A nanobody against the iron-sulfur cluster insertion protein ErpA

The starting design was a 118-residue nanobody that laid all three CDRs and part of its framework against a largely hydrophobic face of bacterial ErpA. All structures and effects described here are computed predictions, not measurements, and real binding may differ.

Target sequence: MITLTDKAAVKVKQLLESENATELALRVAVRPGGCSGYSYEMFFDGEFAADDLVQTFGDVKVVVDPASLQLLEGANLDYNDGLQDAGFKITNPNASRSCGCGQSFS

Starting design: ELQLVESGGGLVQAGGSLTVSCAASGRTYFSVIEGWSRQAPGKERELVAVIDFVGNTNYADTVKGRFTISRDNAKNTLYLQMNSLKPEDTAMYYCAALALGGGLKTYWGQGTQVTVSG

Numbering is sequential along each chain, with no antibody scheme. The binder's Ile33, Leu47, Val50, Ala96, Leu98, Thr106 and Trp108 surrounded target Phe105. Binder Phe30 and Phe53 rested on the target helix carrying Leu15, while binder Asp52 formed a salt bridge with target Lys11. CDR3 reached across the target's strands at Met42, Phe44 and Phe88. Each change was made to the incumbent, the best design up to that point.

The first variant, Leu104Tyr, replaced a CDR3 leucine that lay against target Met42 and Phe88 and shared a backbone hydrogen bond with Met42. Relative to the start, it made the predicted interaction much stronger and became the incumbent. The tyrosine kept both packing partners and added a hydrogen bond to the backbone of target Phe88. It probably suited the site by combining a hydrophobic ring with a polar tip.

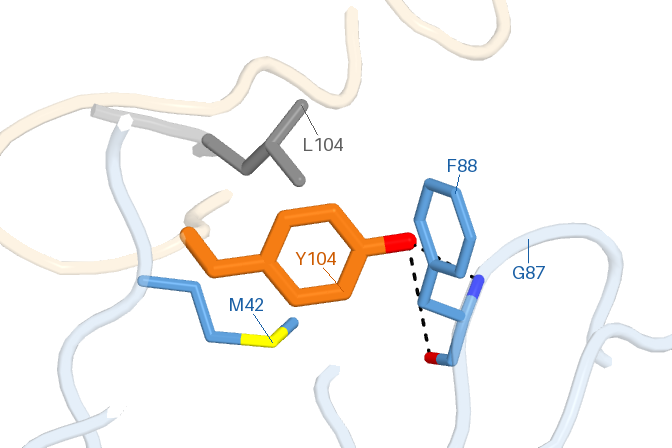
Leu104Tyr, with the old side chain in gray, the new one in orange and target Met42, Gly87 and Phe88 in blue. The close-ups each come from a single predicted structure, whose polar contacts are dashed; the text goes by what most predictions agree on, which may be fewer bonds.

Val50Ser altered a CDR2 residue touching target Leu83 and Phe105. Predicted affinity fell far below the incumbent's. The binder could no longer be placed reliably, perhaps because a small polar serine left those hydrophobic side chains poorly covered.

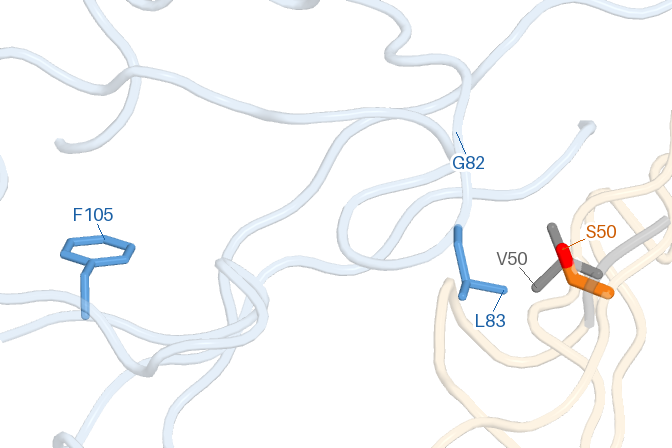
Val50Ser beside target Gly82, Leu83 and Phe105.

Val32Phe enlarged a CDR1 side chain that sat against target Tyr79 and Phe88. In modelled binding, this variant was severely impaired. No dependable arrangement of the complex emerged, so crowding by the ring was only a plausible explanation.

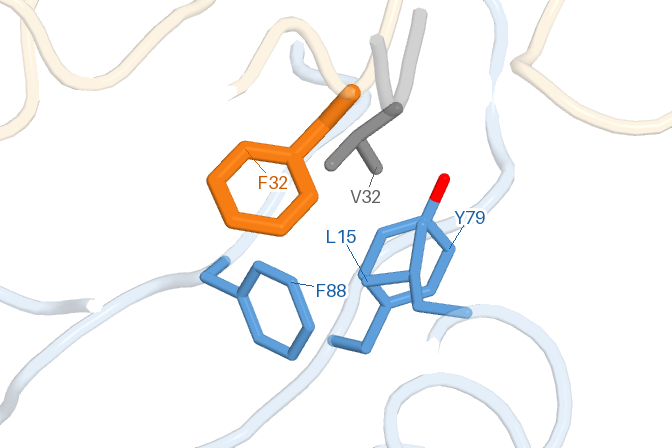
Val32Phe with target Leu15, Tyr79 and Phe88.

Ile33Phe changed the neighbouring residue, which contacted target Ala86, Gly87 and Phe105. It made the computed interaction much weaker than the incumbent's. The ring kept those partners and reached target Tyr79, but binder Leu47 and Asn58 lost their contacts with target Gln84 and Gly82, respectively. The extra bulk may have pushed that target loop away.

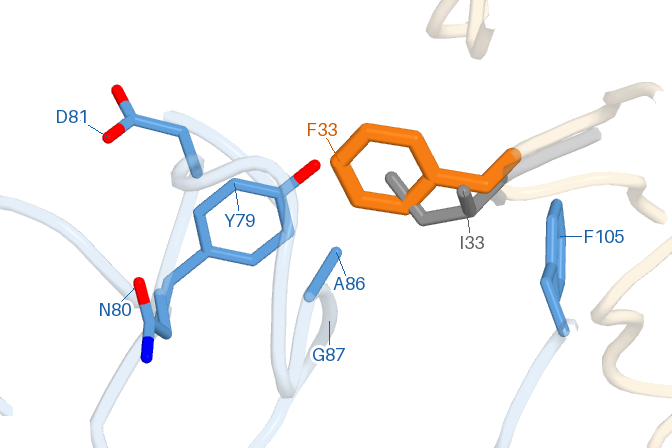
Ile33Phe among target Tyr79, Ala86, Gly87 and Phe105.

Phe30Leu removed a CDR1 ring lying on target Leu15, Glu19 and Phe44. Expected affinity showed no real departure from the incumbent, which was retained. Leucine still met Leu15 and Glu19, suggesting that the ring's reach to Phe44 mattered little.

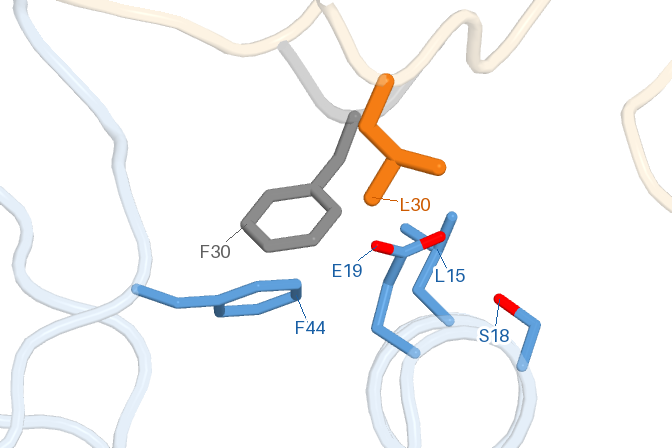
Phe30Leu near target Leu15, Glu19 and Phe44.

Gly102Arg put a long, charged side chain on a CDR3 position that only grazed target Glu41 and Met42. Predicted binding was essentially unchanged, and glycine stayed. The arginine merely brushed target Glu41 and Phe43, forming no salt bridge despite the nearby acid.

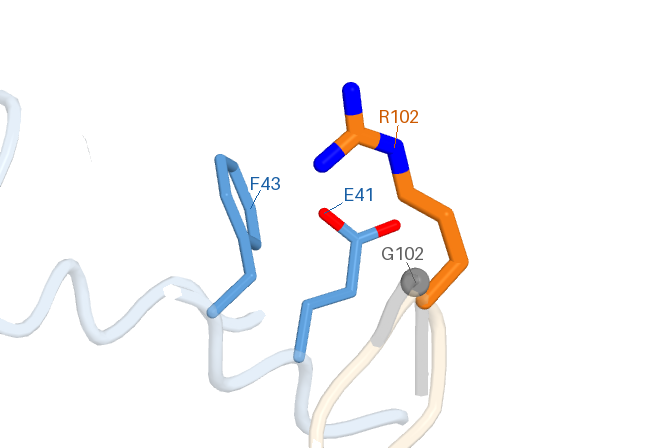
Gly102Arg beside target Glu41 and Phe43.

Phe53Leu replaced the CDR2 ring resting on Lys11, Gln14 and Leu15 of the target helix. The modelled interaction was neither stronger nor weaker, so the change was not kept. Leucine traded Lys11 for target Ser18 and held the other contacts, so either hydrophobic side chain apparently served.

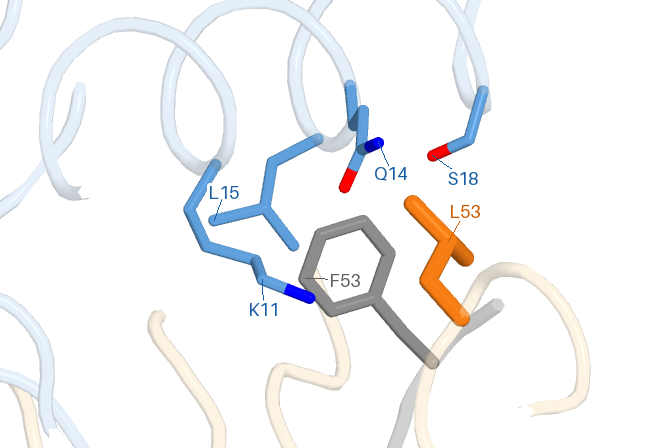
Phe53Leu against target Lys11, Gln14, Leu15 and Ser18.

Tyr104Trp exchanged the tyrosine that touched target Met42 and Phe88 and hydrogen-bonded to the latter's backbone. Computed affinity declined steeply from the incumbent's. The complex had no trustworthy structure, but the broader indole, lacking a hydroxyl, probably could not reproduce the tyrosine's fit.

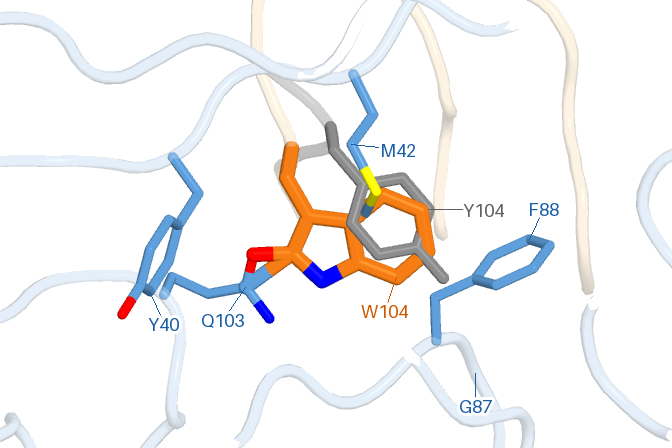
Tyr104Trp with target Tyr40, Met42, Phe88 and Gln103.

Tyr59Leu altered a CDR2 residue in only marginal contact with target Leu83. In predicted binding the variant was about level with the incumbent, and tyrosine remained. Leucine was just as peripheral, which likely explained the indifference.

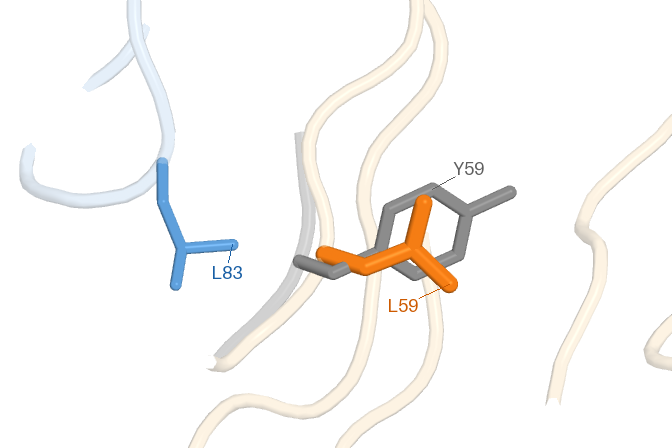
Tyr59Leu near target Leu83.

Ser31Leu changed a CDR1 serine that scarcely reached target Leu15. It made the predicted interaction stronger and was carried forward. Leucine itself hardly met the target either. Elsewhere, binder Asn58 gained a hydrogen bond to the backbone of target Asp81, and binder Leu100 lost touch with Leu15. These contacts did not clearly explain the gain, which may have come through the shape of the loop.

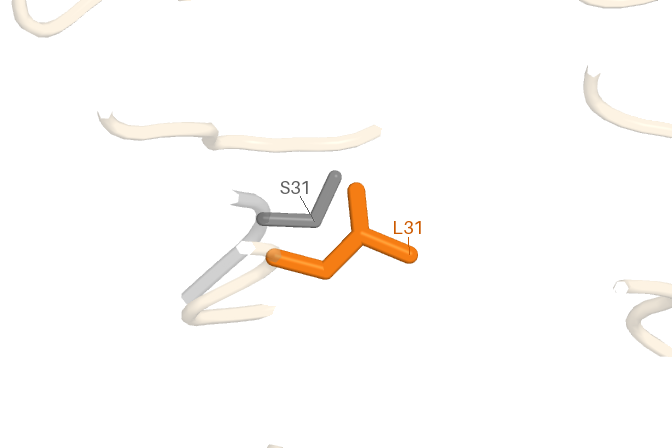
Ser31Leu, with no target residue close enough to be drawn.

Tyr29Asp/Leu100Met changed both a CDR1 tyrosine with no persistent target contact and a CDR3 leucine lying on target Met42 and Phe44. Expected affinity improved over the incumbent, and both changes were kept. Methionine held those contacts and extended to target Leu15, Leu26 and Phe88, whereas the aspartate only skirted target Glu19. New hydrogen bonds linked binder Phe30, Asp52 and Gly103 to target Glu19, Tyr79 and Met42, respectively. A flexible methionine could plausibly settle between helix and strands, but neither change was tested alone, so the credit could not be assigned.

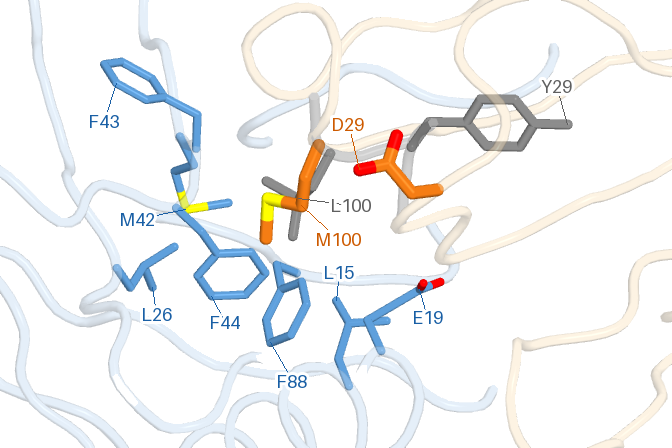
Tyr29Asp/Leu100Met with target Leu15, Glu19, Leu26, Met42, Phe44 and Phe88.

Val50Ser was then tried in this new background, where the valine still touched target Leu83 and Phe105. Modelled binding was impaired. Serine made only glancing contact with them, and the hydrogen bonds from binder Asp52 to target Tyr79 and binder Gly103 to target Met42 disappeared. Both results at this position pointed to a need for nonpolar packing.

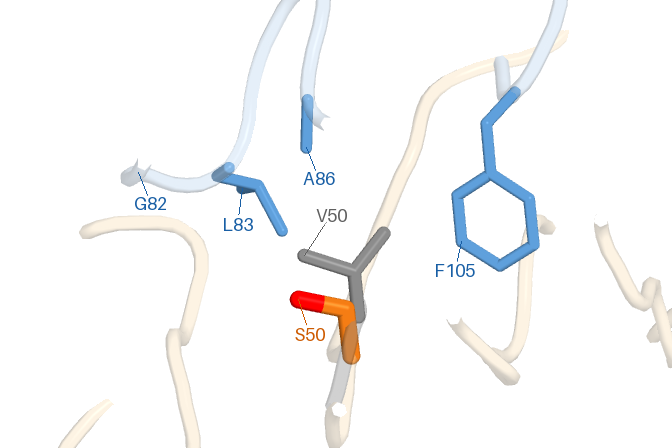
Val50Ser with target Gly82, Leu83, Ala86 and Phe105.

Gly103Phe added a ring to the CDR3 glycine whose backbone paired with that of target Met42. Relative to the incumbent, the computed interaction was weaker. The ring found target Ser39 and Glu41, but the backbone pairing shifted: binder Gly101 and Gly102 now bonded to Met42, and binder Tyr104 to target Tyr40. Glycine probably allowed the loop a more favorable alignment along the strand.

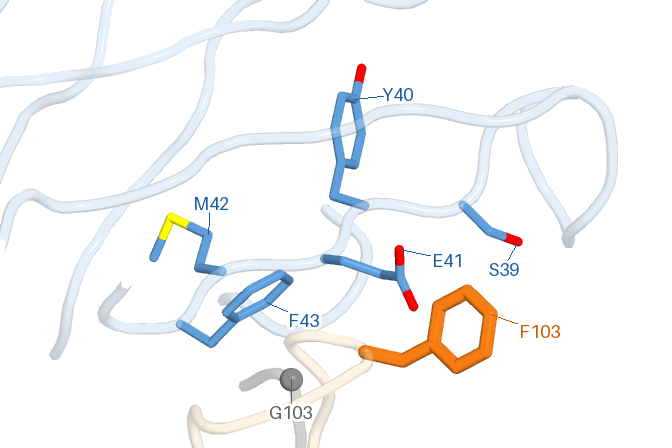
Gly103Phe along target Ser39, Tyr40, Glu41, Met42 and Phe43.

Leu98Ser/Tyr104Arg replaced two CDR3 residues, the leucine against target Phe105 and the tyrosine against target Met42 and Phe88. Predicted affinity dropped sharply from the incumbent's. No reliable binding geometry was found. Polar or charged groups likely suited these hydrophobic sites poorly, though their separate effects were unknown.

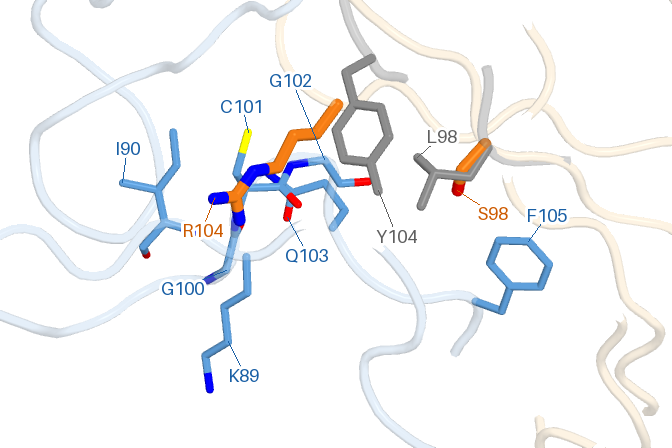
Leu98Ser/Tyr104Arg laid onto the earlier design's pose, with target Lys89, Ile90, Gln103 and Phe105.

Val32Phe was revisited with the valine now resting only on target Phe88. In computed binding, the variant was again badly impaired. This time the ring could be seen touching target Lys11, Leu15, Tyr79 and Phe88, but binder Ile33 lost target Gly87 and binder Asp52 lost its hydrogen bond to Tyr79. The ring seemed to gain contacts at its neighbours' expense.

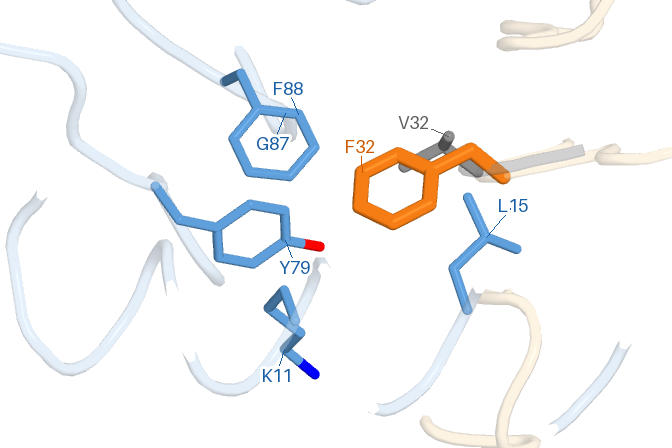
Val32Phe among target Lys11, Leu15, Tyr79 and Phe88.

Met100Asp put an acid in place of the methionine nestled among target Leu15, Leu26, Met42, Phe44 and Phe88. It made the expected interaction far weaker than the incumbent's. The binder's placement became uncertain, presumably because a short carboxylate could neither fill this hydrophobic pocket nor shed its water cheaply.

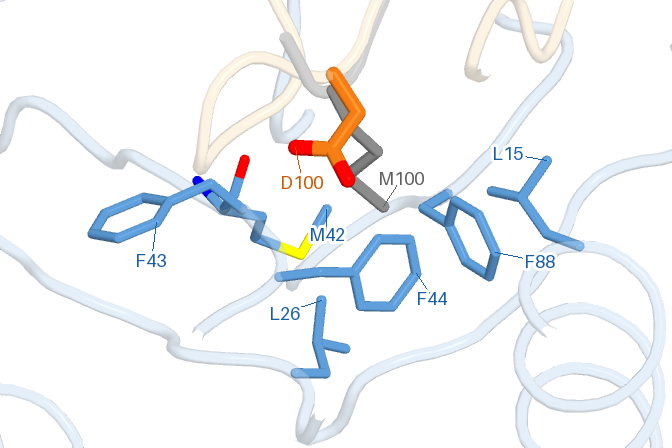
Met100Asp laid onto the earlier design's pose, with target Leu15, Leu26, Met42, Phe44 and Phe88.

Val32Tyr swapped the valine on target Phe88 for a hydroxyl-bearing ring. Modelled affinity declined from the incumbent's. Tyrosine packed broadly and hydrogen-bonded to target Gln103 and the Phe88 backbone, but binder Asp52 lost its bonds to target Lys11 and Tyr79, and the CDR3 backbone pairing shifted. As with phenylalanine, bulk here appeared to disturb the surrounding interface.

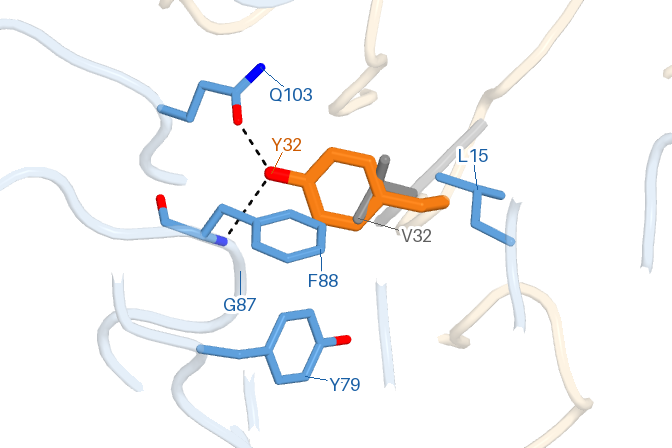
Val32Tyr with target Leu15, Tyr79, Phe88 and Gln103.

Tyr104Phe removed just the hydroxyl from the tyrosine that packed against and hydrogen-bonded to target Met42 and Phe88. Predicted binding was greatly impaired. The ring still touched both, along with target Gln103, but its hydrogen bonds were gone, as were those from binder Asp52 to target Tyr79 and binder Gly103 to Met42. This suggested that the hydroxyl's bond to the Phe88 backbone helped position the whole loop.

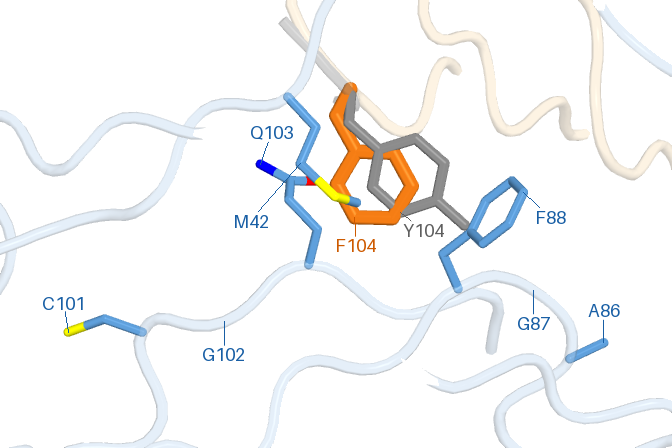
Tyr104Phe with target Met42, Gly87, Phe88 and Gln103.

The best design overall was Tyr29Asp/Ser31Leu/Leu100Met/Leu104Tyr, with a confidently modelled interface and far better predicted binding than the start.

Final design: ELQLVESGGGLVQAGGSLTVSCAASGRTDFLVIEGWSRQAPGKERELVAVIDFVGNTNYADTVKGRFTISRDNAKNTLYLQMNSLKPEDTAMYYCAALAMGGGYKTYWGQGTQVTVSG

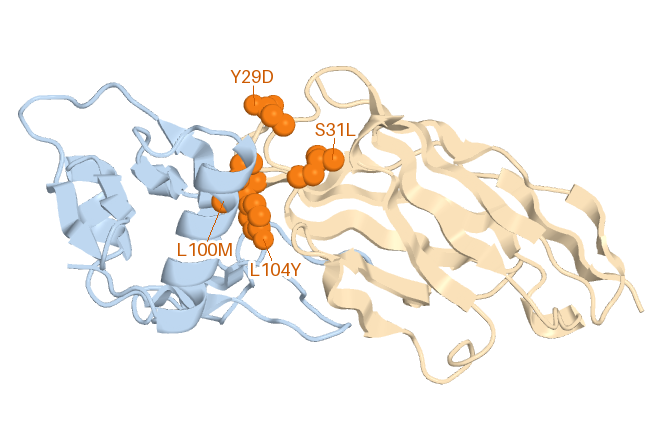
The whole final complex, with the target in pale blue, the binder in pale orange and side chains that differ from the start as orange spheres.

Against this face of ErpA, the predictions favor tyrosine at binder position 104, where it can pack against target Met42 and Phe88 and bond to the Phe88 backbone. Leucine, phenylalanine and tryptophan all fell well short. They favor a hydrophobic side chain at binder position 100, with methionine adopted alongside Asp29, and nonpolar cover for target Leu83 and Phe105, notably from binder Val50. Binder Leu31 also helped, for unclear reasons, while positions 30, 53, 59 and 102 tolerated the changes tried without benefit.

The predictions also favor keeping the binder's compact Val32 and Ile33, and Gly103 where CDR3 runs along the target strand. They argue against aromatic rings at those three positions and against small polar or charged residues in the hydrophobic sites. A larger side chain that touched more of the target was a poor trade whenever it displaced its neighbours' hydrogen bonds or pulled them off the target loop.